# Minibinder design review: a DUF1697 target

The target is a DUF1697 domain-containing protein from Chitinophagaceae.

Target sequence: MTRYVAFLRAVNVGGRQVKMEVLRELFSQAGFKNVKTYIQSGNVIFDSSSKDCASLENKIEQLLLKNLGFDVPTCIRSTAELSAVVDNTPFPGIIPNKELQIYVAFLQTWPGKEAIAILETMQNDIETYRINGREVYVLTKKIEGGNPFSNNFLEKKLRLVATTRNWATIQKVLL

Starting binder sequence: GYYSEYEVEEVIADLRRRGVEVTEEEARALAAAGYSDIELDDIIAQLTAEQLRQFVDFVMANQ

Computed backbone of the complex, before any changes:
Amino acid sequence: MTRYVAFLRAVNVGGRQVKMEVLRELFSQAGFKNVKTYIQSGNVIFDSSSKDCASLENKIEQLLLKNLGFDVPTCIRSTAELSAVVDNTPFPGIIPNKELQIYVAFLQTWPGKEAIAILETMQNDIETYRINGREVYVLTKKIEGGNPFSNNFLEKKLRLVATTRNWATIQKVLL
Amino acid sequence: GYYSEYEVEEVIADLRRRGVEVTEEEARALAAAGYSDIELDDIIAQLTAEQLRQFVDFVMANQ
């Protein structure tokens, strides 16, 4: 059994409400084991014997579409993969605070060399983008003058599905 | 630390950085709505400005 976290894109905001109990029940009925949720932003922790992440993502997306009636793009990672995300931070020694935040945007696929080149054009004095595998790390200064980073901004630039979580959420789902 | 509290000023600043203007009353409603600081930060980072406007309206309607 491998432990996974599913990061659901943009649930429980505005008119697309989904109760965490419903998510836990849907995942359990689909055959996933030890299903838990962390906060209402759509972090579902579960066990599965499958090691095929792309197949799991598709299965979960189809499950959610069928039962909720709308698309919920989903990125999954094993807890081993998430531990590596934390351990291999491109921002060593930096702890989020009132002046700085770290986000990780999880991609469904490796973004390719063209997308990596786009990220280099996005660098500025406020935001630092670093990519490793299927993760885009974003270090953001919280200063006046705006911060264009958001999950939507990244998705539009890369033309790829992404789900973004802050550093604290990633650490909490590993506990 | 950053993750222990959200102040009304921080909520307003974060939303303004996303291009979402909120009233002081709206910012107070968000701070009082029972979302953790971690959860609010994730919500603000994940949503479009249009979705964030809808989220604020939802909180106001359900306070």

All structures and outcomes here are computed predictions, not measurements.

## Step 1: Y3Q, D14Q, E39S

In the starting binder, the first baseline, loop residue Y3 has no steady contact. D14 in helix 1 forms a salt bridge with target K142, and E39 in helix 3 lies against target I39 and Q40, hydrogen-bonding to the latter's backbone.

Predicted affinity is far lower, and the variant cannot be placed reliably. Lost acidic contacts may contribute, but the substitutions cannot be separated.

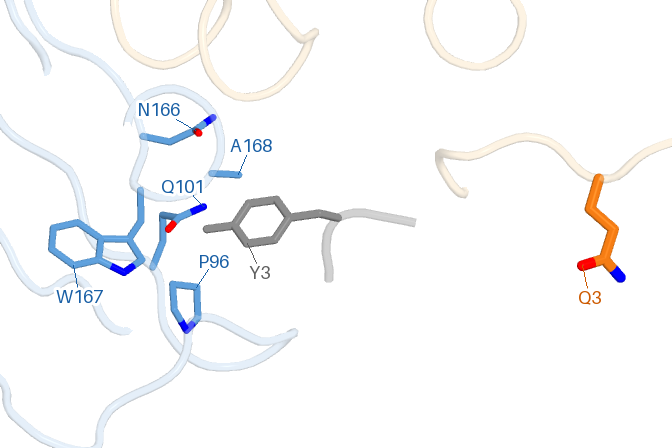
Y3Q overlaid on the baseline pose near target Q101, N166 and W167, with the old side chain gray, the new orange and target residues blue. Here and below, any dashes link polar atoms that lie close in one sampled model; the text goes by what most predictions agree on, which may be fewer bonds.

## Step 2: A45V, Q51E, Q54E

Binder A45 in helix 3 touches target Y103 and shares a backbone hydrogen bond with N151. In helix 4, Q51 has no steady partner and Q54 grazes target G14.

The variant ranks far better and becomes the baseline. V45 keeps both contacts and adds target F149 and T164, probably filling a largely nonpolar hollow. The glutamates make almost no contact, though their charge could contribute.

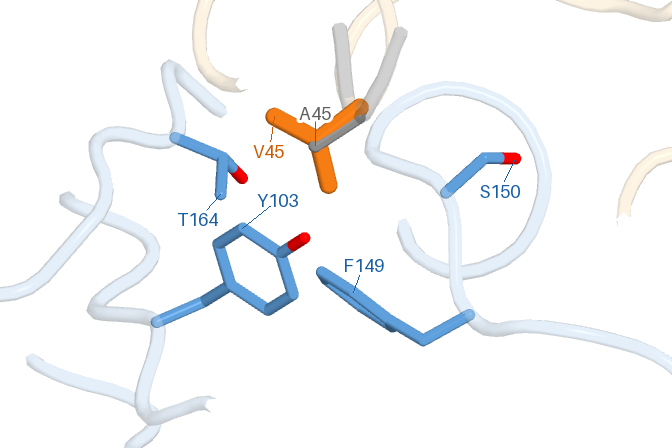
A45V beside target Y103, F149 and T164.

## Step 3: E10L, R17K, D42N, E51R

In helix 1, E10 pairs with target K98 and R17 lies along target K142 to E144. D42 in helix 3 hydrogen-bonds to target S41, N166 and T169 beside R165. Binder E51 brushes target V13.

Computed binding goes down sharply. L10 and K17 still reach the target, while R51 does not. N42 keeps the N166 and T169 bonds, so the missing negative charge beside R165 is a plausible cause.

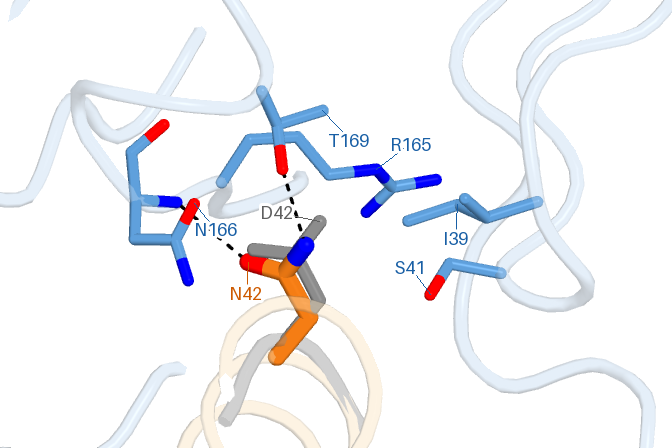
D42N among target S41, R165, N166 and T169.

## Step 4: I38D, L47G, E50R, F58Y

I38 in helix 3 rests on target A168 and T169, its backbone bonded to N166. Loop residue L47 touches target V13. In helix 4, E50 has no steady partner and F58 meets target Q17.

Predicted affinity is higher, and all four substitutions carry forward. D38 forms a salt bridge with target K172, a possible source of the gain. G47 nearly releases V13, which binder I43 now touches. R50 stays free and Y58 stays on Q17.

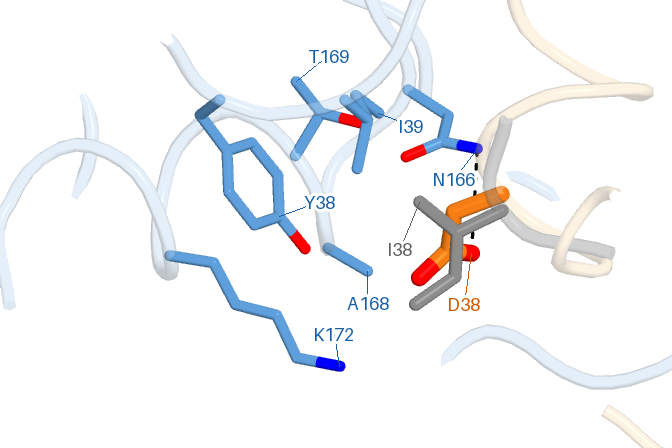
I38D near target A168, T169 and K172.

## Step 5: E9R, E10Q, S36L

Binder E10 pairs with target K98, while E9 in helix 1 and loop residue S36 lack steady contacts.

The ranking is about the same, so the baseline stays. None of the new residues engages the target, suggesting that the K98 salt bridge is dispensable.

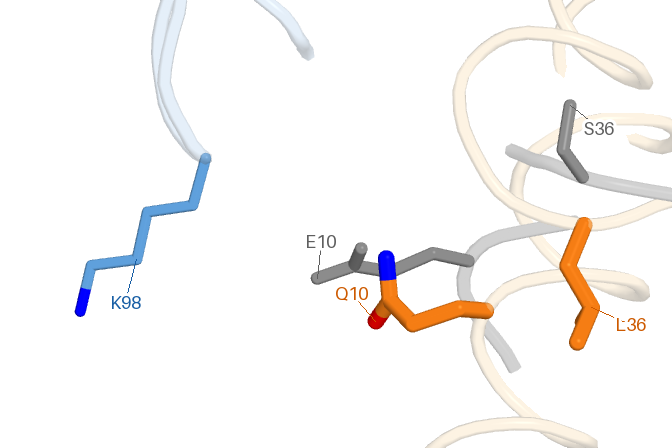
E10Q and S36L, with target K98.

## Step 6: V45Q, G47F

Binder V45 sits among target Y103, F149 and T164, and G47 skims target V13.

This pair is computed to be strongly unfavorable. Q45 loses T164, while F47 reaches target A10 and V13. A polar amide probably suits the hollow poorly, though replacing glycine could also strain the binder's loop.

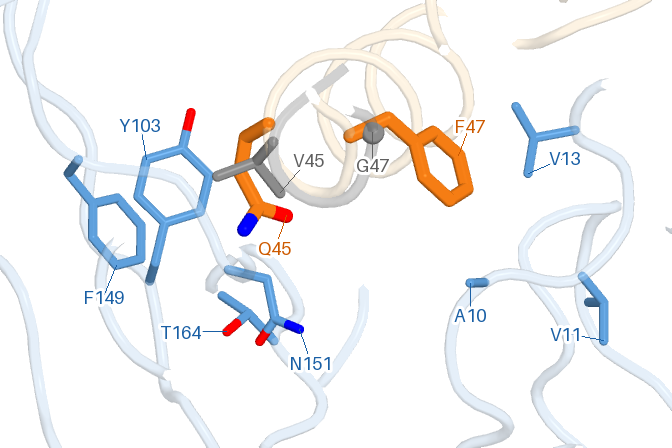
V45Q and G47F with target A10, V13, Y103, F149 and T164.

## Step 7: D42Y, V45I, E51V

Binder D42 bonds to target S41, N166 and T169 beside R165, V45 occupies the hollow, and E51 touches target V13.

The variant is expected to be a weaker binder. Y42 bonds instead to the backbone of target A10 and V11, and binder Q46 loses its bonds to A10 and R165. I45 loses target F149, while V51 keeps V13. The bulky tyrosine may disrupt the polar network.

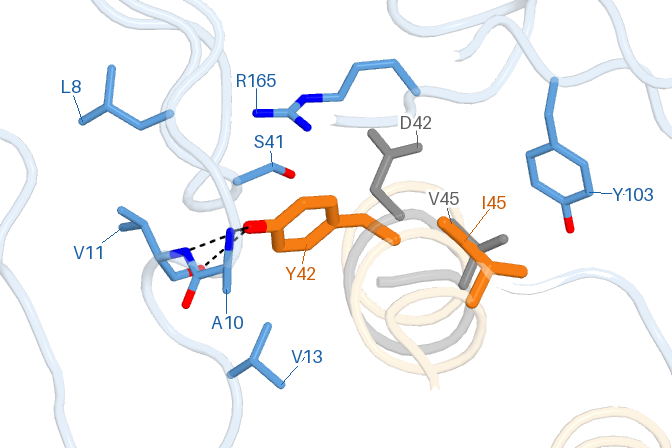
D42Y and V45I near target A10, V11, Y103 and R165.

## Step 8: E39D, Q46K

Binder E39 lies on target I39 and Q40. Q46, also in helix 3, touches target V13 and hydrogen-bonds to R165 and the A10 backbone.

Predicted affinity is much lower. D39 keeps its contacts and adds a bond to target S41. K46 finds other hydrogen bonds but brings a positive charge close to R165, making repulsion a likely cause.

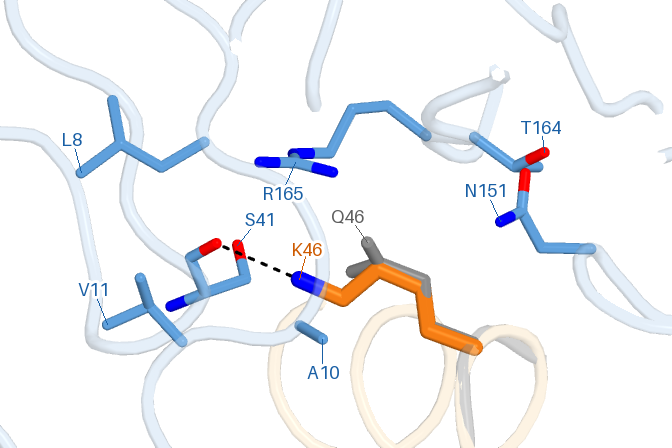
Q46K near target A10, S41 and R165.

## Step 9: E39R, D42Y, I43N, E54D

In helix 3, E39 contacts target I39 and Q40, D42 bonds to target S41, N166 and T169, and I43 touches target V13. Binder E54 meets target G14.

The variant ranks worse. R39 bonds to target Q17, Y42 and N43 bond to the target backbone around V13, and D54 stays on G14. These new bonds apparently fail to replace the original network around D42 and Q46.

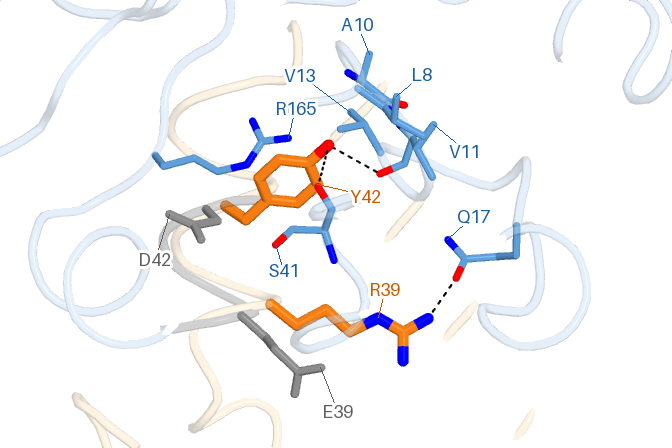
D42Y and E39R with target A10, V11, Q17 and R165.

## Step 10: R17L, R18H, E39R, Y58F

Binder R17 touches target K142, E144 and P148, while its neighbor R18 contacts target P148 and F149. E39 lies on target I39 and Q40, and Y58 on target Q17.

Computed binding is essentially unchanged, and the baseline stands. L17 and H18 stay on the same target loop, R39 keeps I39, and F58 keeps Q17. These positions appear tolerant, even of charge reversal at 39.

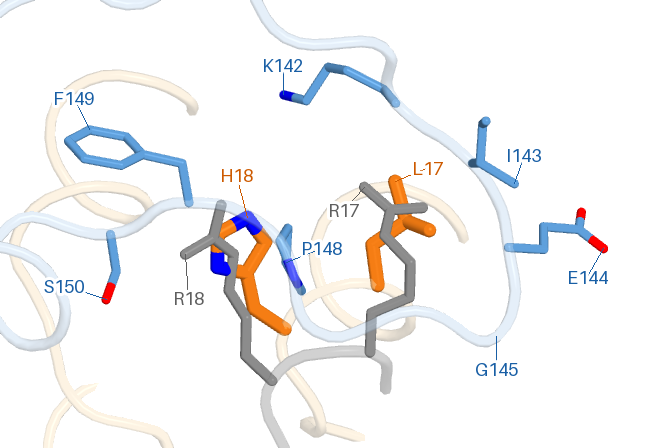
R17L and R18H along target K142, I143, E144 and P148.

## Step 11: D14S, D42A, Y58N

Binder D14 pairs with target K142, D42 bonds to target S41, N166 and T169, and Y58 leans on target Q17.

Computed binding goes down. S14 bonds to the backbone of target N147, but A42 and N58 make only glancing contact. Losing the aspartate's hydrogen bonds is a likely cost.

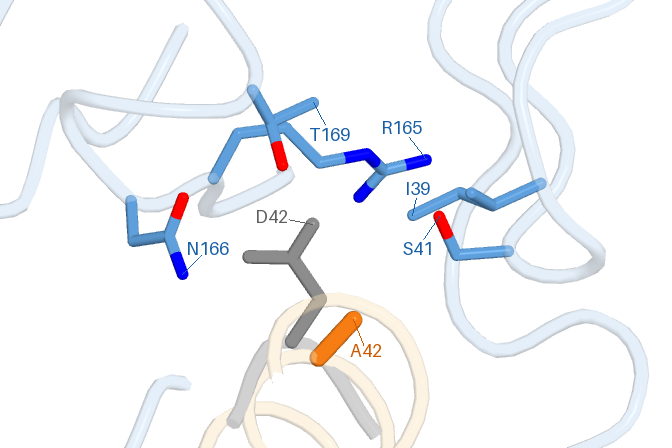
D42A among target S41, R165, N166 and T169.

## Step 12: E51L, F55Y

In helix 4, E51 rests against target V13 and F55 against target G14.

The pair ranks far worse, with no dependable bound arrangement. The added hydroxyl might fit poorly against this glycine-rich loop, but no contacts are available to test that.

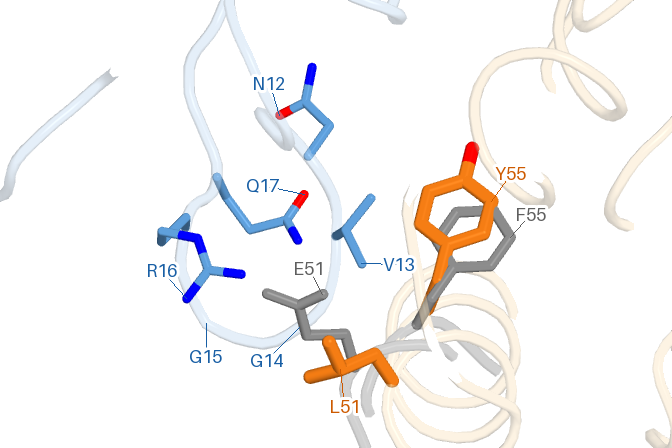
F55Y and E51L by target V13, G14 and G15.

## Step 13: Y2S, E10Q

Binder loop residue Y2 has no steady partner, and E10 pairs with target K98.

Predicted affinity holds level, and neither substitution is kept. Q10 bonds to the backbone of target I143 instead, again suggesting that K98 matters little.

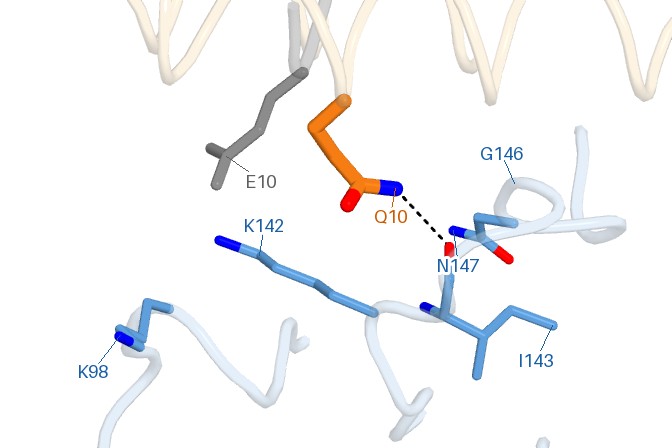
E10Q with target K98 and I143.

## Step 14: E21T, D38P, G47S, Y58F

Binder loop residue E21 makes no steady contact. D38 pairs with target K172, G47 grazes target V13, and Y58 touches target Q17.

The set is computed to be unfavorable. P38 contacts target N166 and A168 without the salt bridge, and binder D41 loses its links to target K142 and N166. T21, S47 and F58 change contacts little. Proline may subtly shift helix 3.

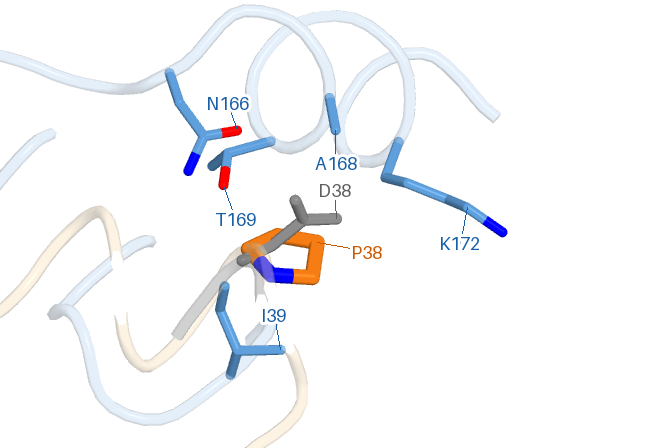
D38P near target N166, A168 and K172.

## Step 15: E10Q, D37V

Binder E10 pairs with target K98, while D37 in helix 3 has no steady contact.

The variant is expected to be a stronger binder and becomes the baseline. Q10 only brushes target K142, V37 stays out of contact, and binder D38 settles against target A168. Earlier variants containing E10Q were neutral, which hints at D37V, but the contacts do not explain the gain.

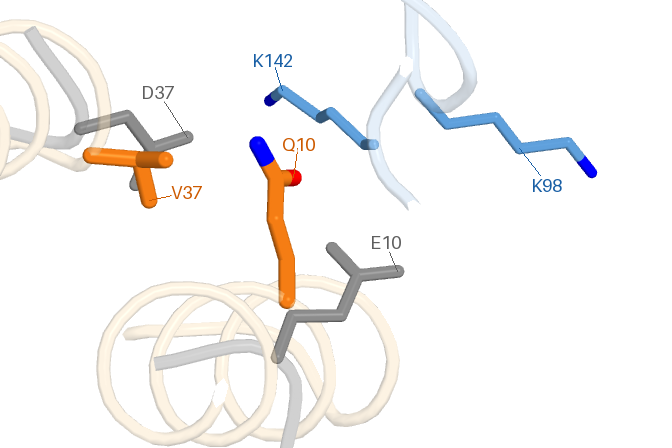
E10Q and D37V, with target K98 and K142.

## Step 16: G47N, T48Y

Both binder loop residues lightly touch target N152, and G47 also skims target V13.

Predicted affinity is lower. N47 rests on V13 and Y48 on N152, but binder I43, Q46 and F55 lose contacts with target V13, A10 and G14, respectively. Larger loop residues may displace the flanking helices.

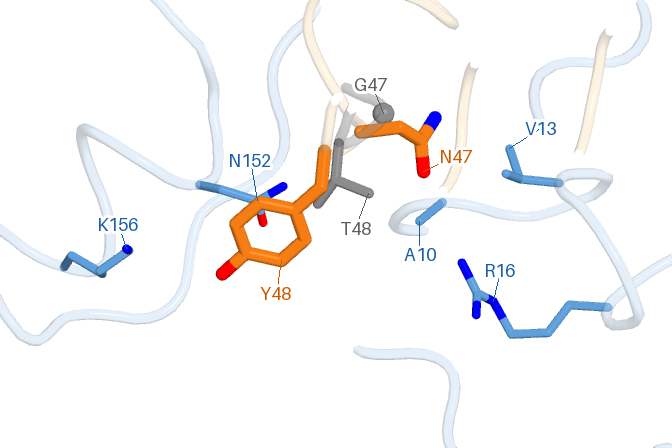
G47N and T48Y near target A10, V13 and N152.

## Step 17: D38I, E51Q, E54Q

These substitutions restore starting residues. Binder D38 contacts target N166 and A168, E51 touches target V13, and E54 grazes target G14 and G15.

Computed binding goes down steeply, and no reliable placement emerges. Lost negative charge may matter, although step 15 also removes two acids, so location or cumulative loss would have to count.

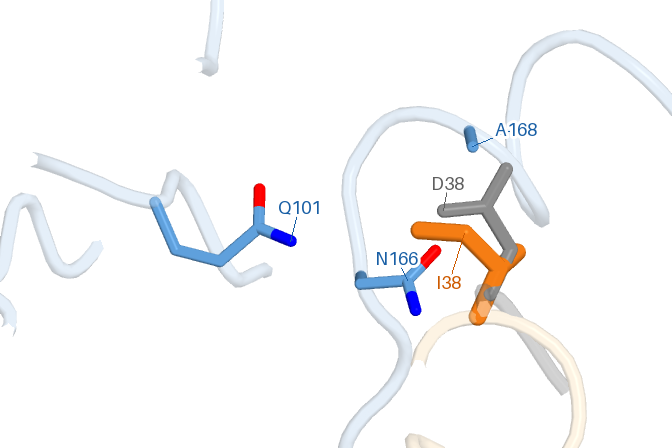
D38I overlaid on the baseline pose near target Q101, N166 and A168.

## Step 18: R18Y, D41E, D42P, L52Y

Binder R18 touches target P148, and L52 in helix 4 brushes target V13. D41 hydrogen-bonds to target Q101, Y103 and N166, and D42 to target N166 and T169.

The variant ranks far worse and has no trustworthy docked position. Proline probably distorts helix 3 while removing the D42 bonds, and the longer E41 may also fit badly.

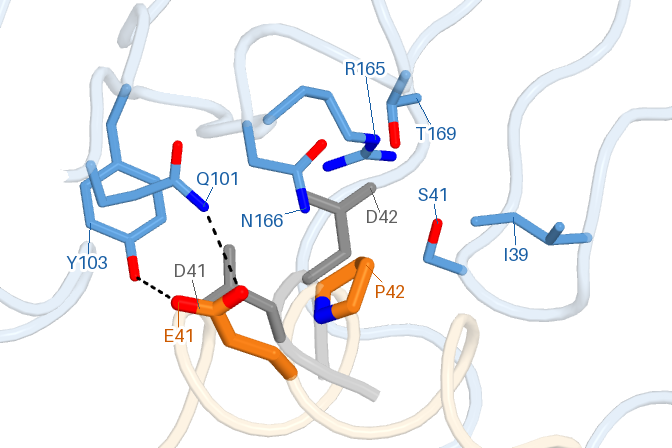
D42P and D41E among target Q101, Y103, R165, N166 and T169.

## What this target wants

The best design comes from step 15, with predicted affinity far higher than at the start. It carries E10Q, D37V, I38D, A45V, L47G, E50R, Q51E, Q54E and F58Y.

Final binder sequence: GYYSEYEVEQVIADLRRRGVEVTEEEARALAAAGYSVDELDDIIVQGTARELREFVDYVMANQ

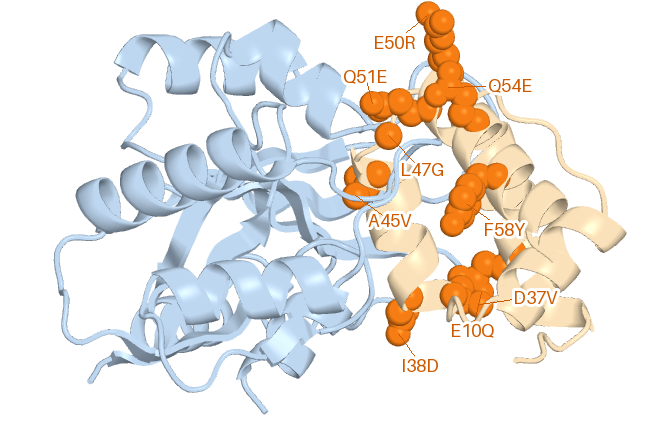
The final complex, with the target pale blue, the binder pale orange and side chains that differ from the start as orange spheres.

The predictions favor an interface carried by binder helix 3, although no substitution is tested alone. D41 bonds to target Q101, Y103 and N166, while D42 and Q46 supply an acid and a neutral amide beside target R165. Every variant replacing D42 ranks worse. Position 45 appears to suit a compact nonpolar side chain, with valine reaching target Y103, F149 and T164.

Around this core, the predictions favor acids at binder positions 38, 51 and 54 as a group, glycine at 47, and I43 and F55 against target V13 and G14. Binder positions 10, 17 and 18 look more forgiving. The computed results argue against positive charge near target R165, a long polar residue at 45, proline in helix 3 and added bulk at 47 and 48.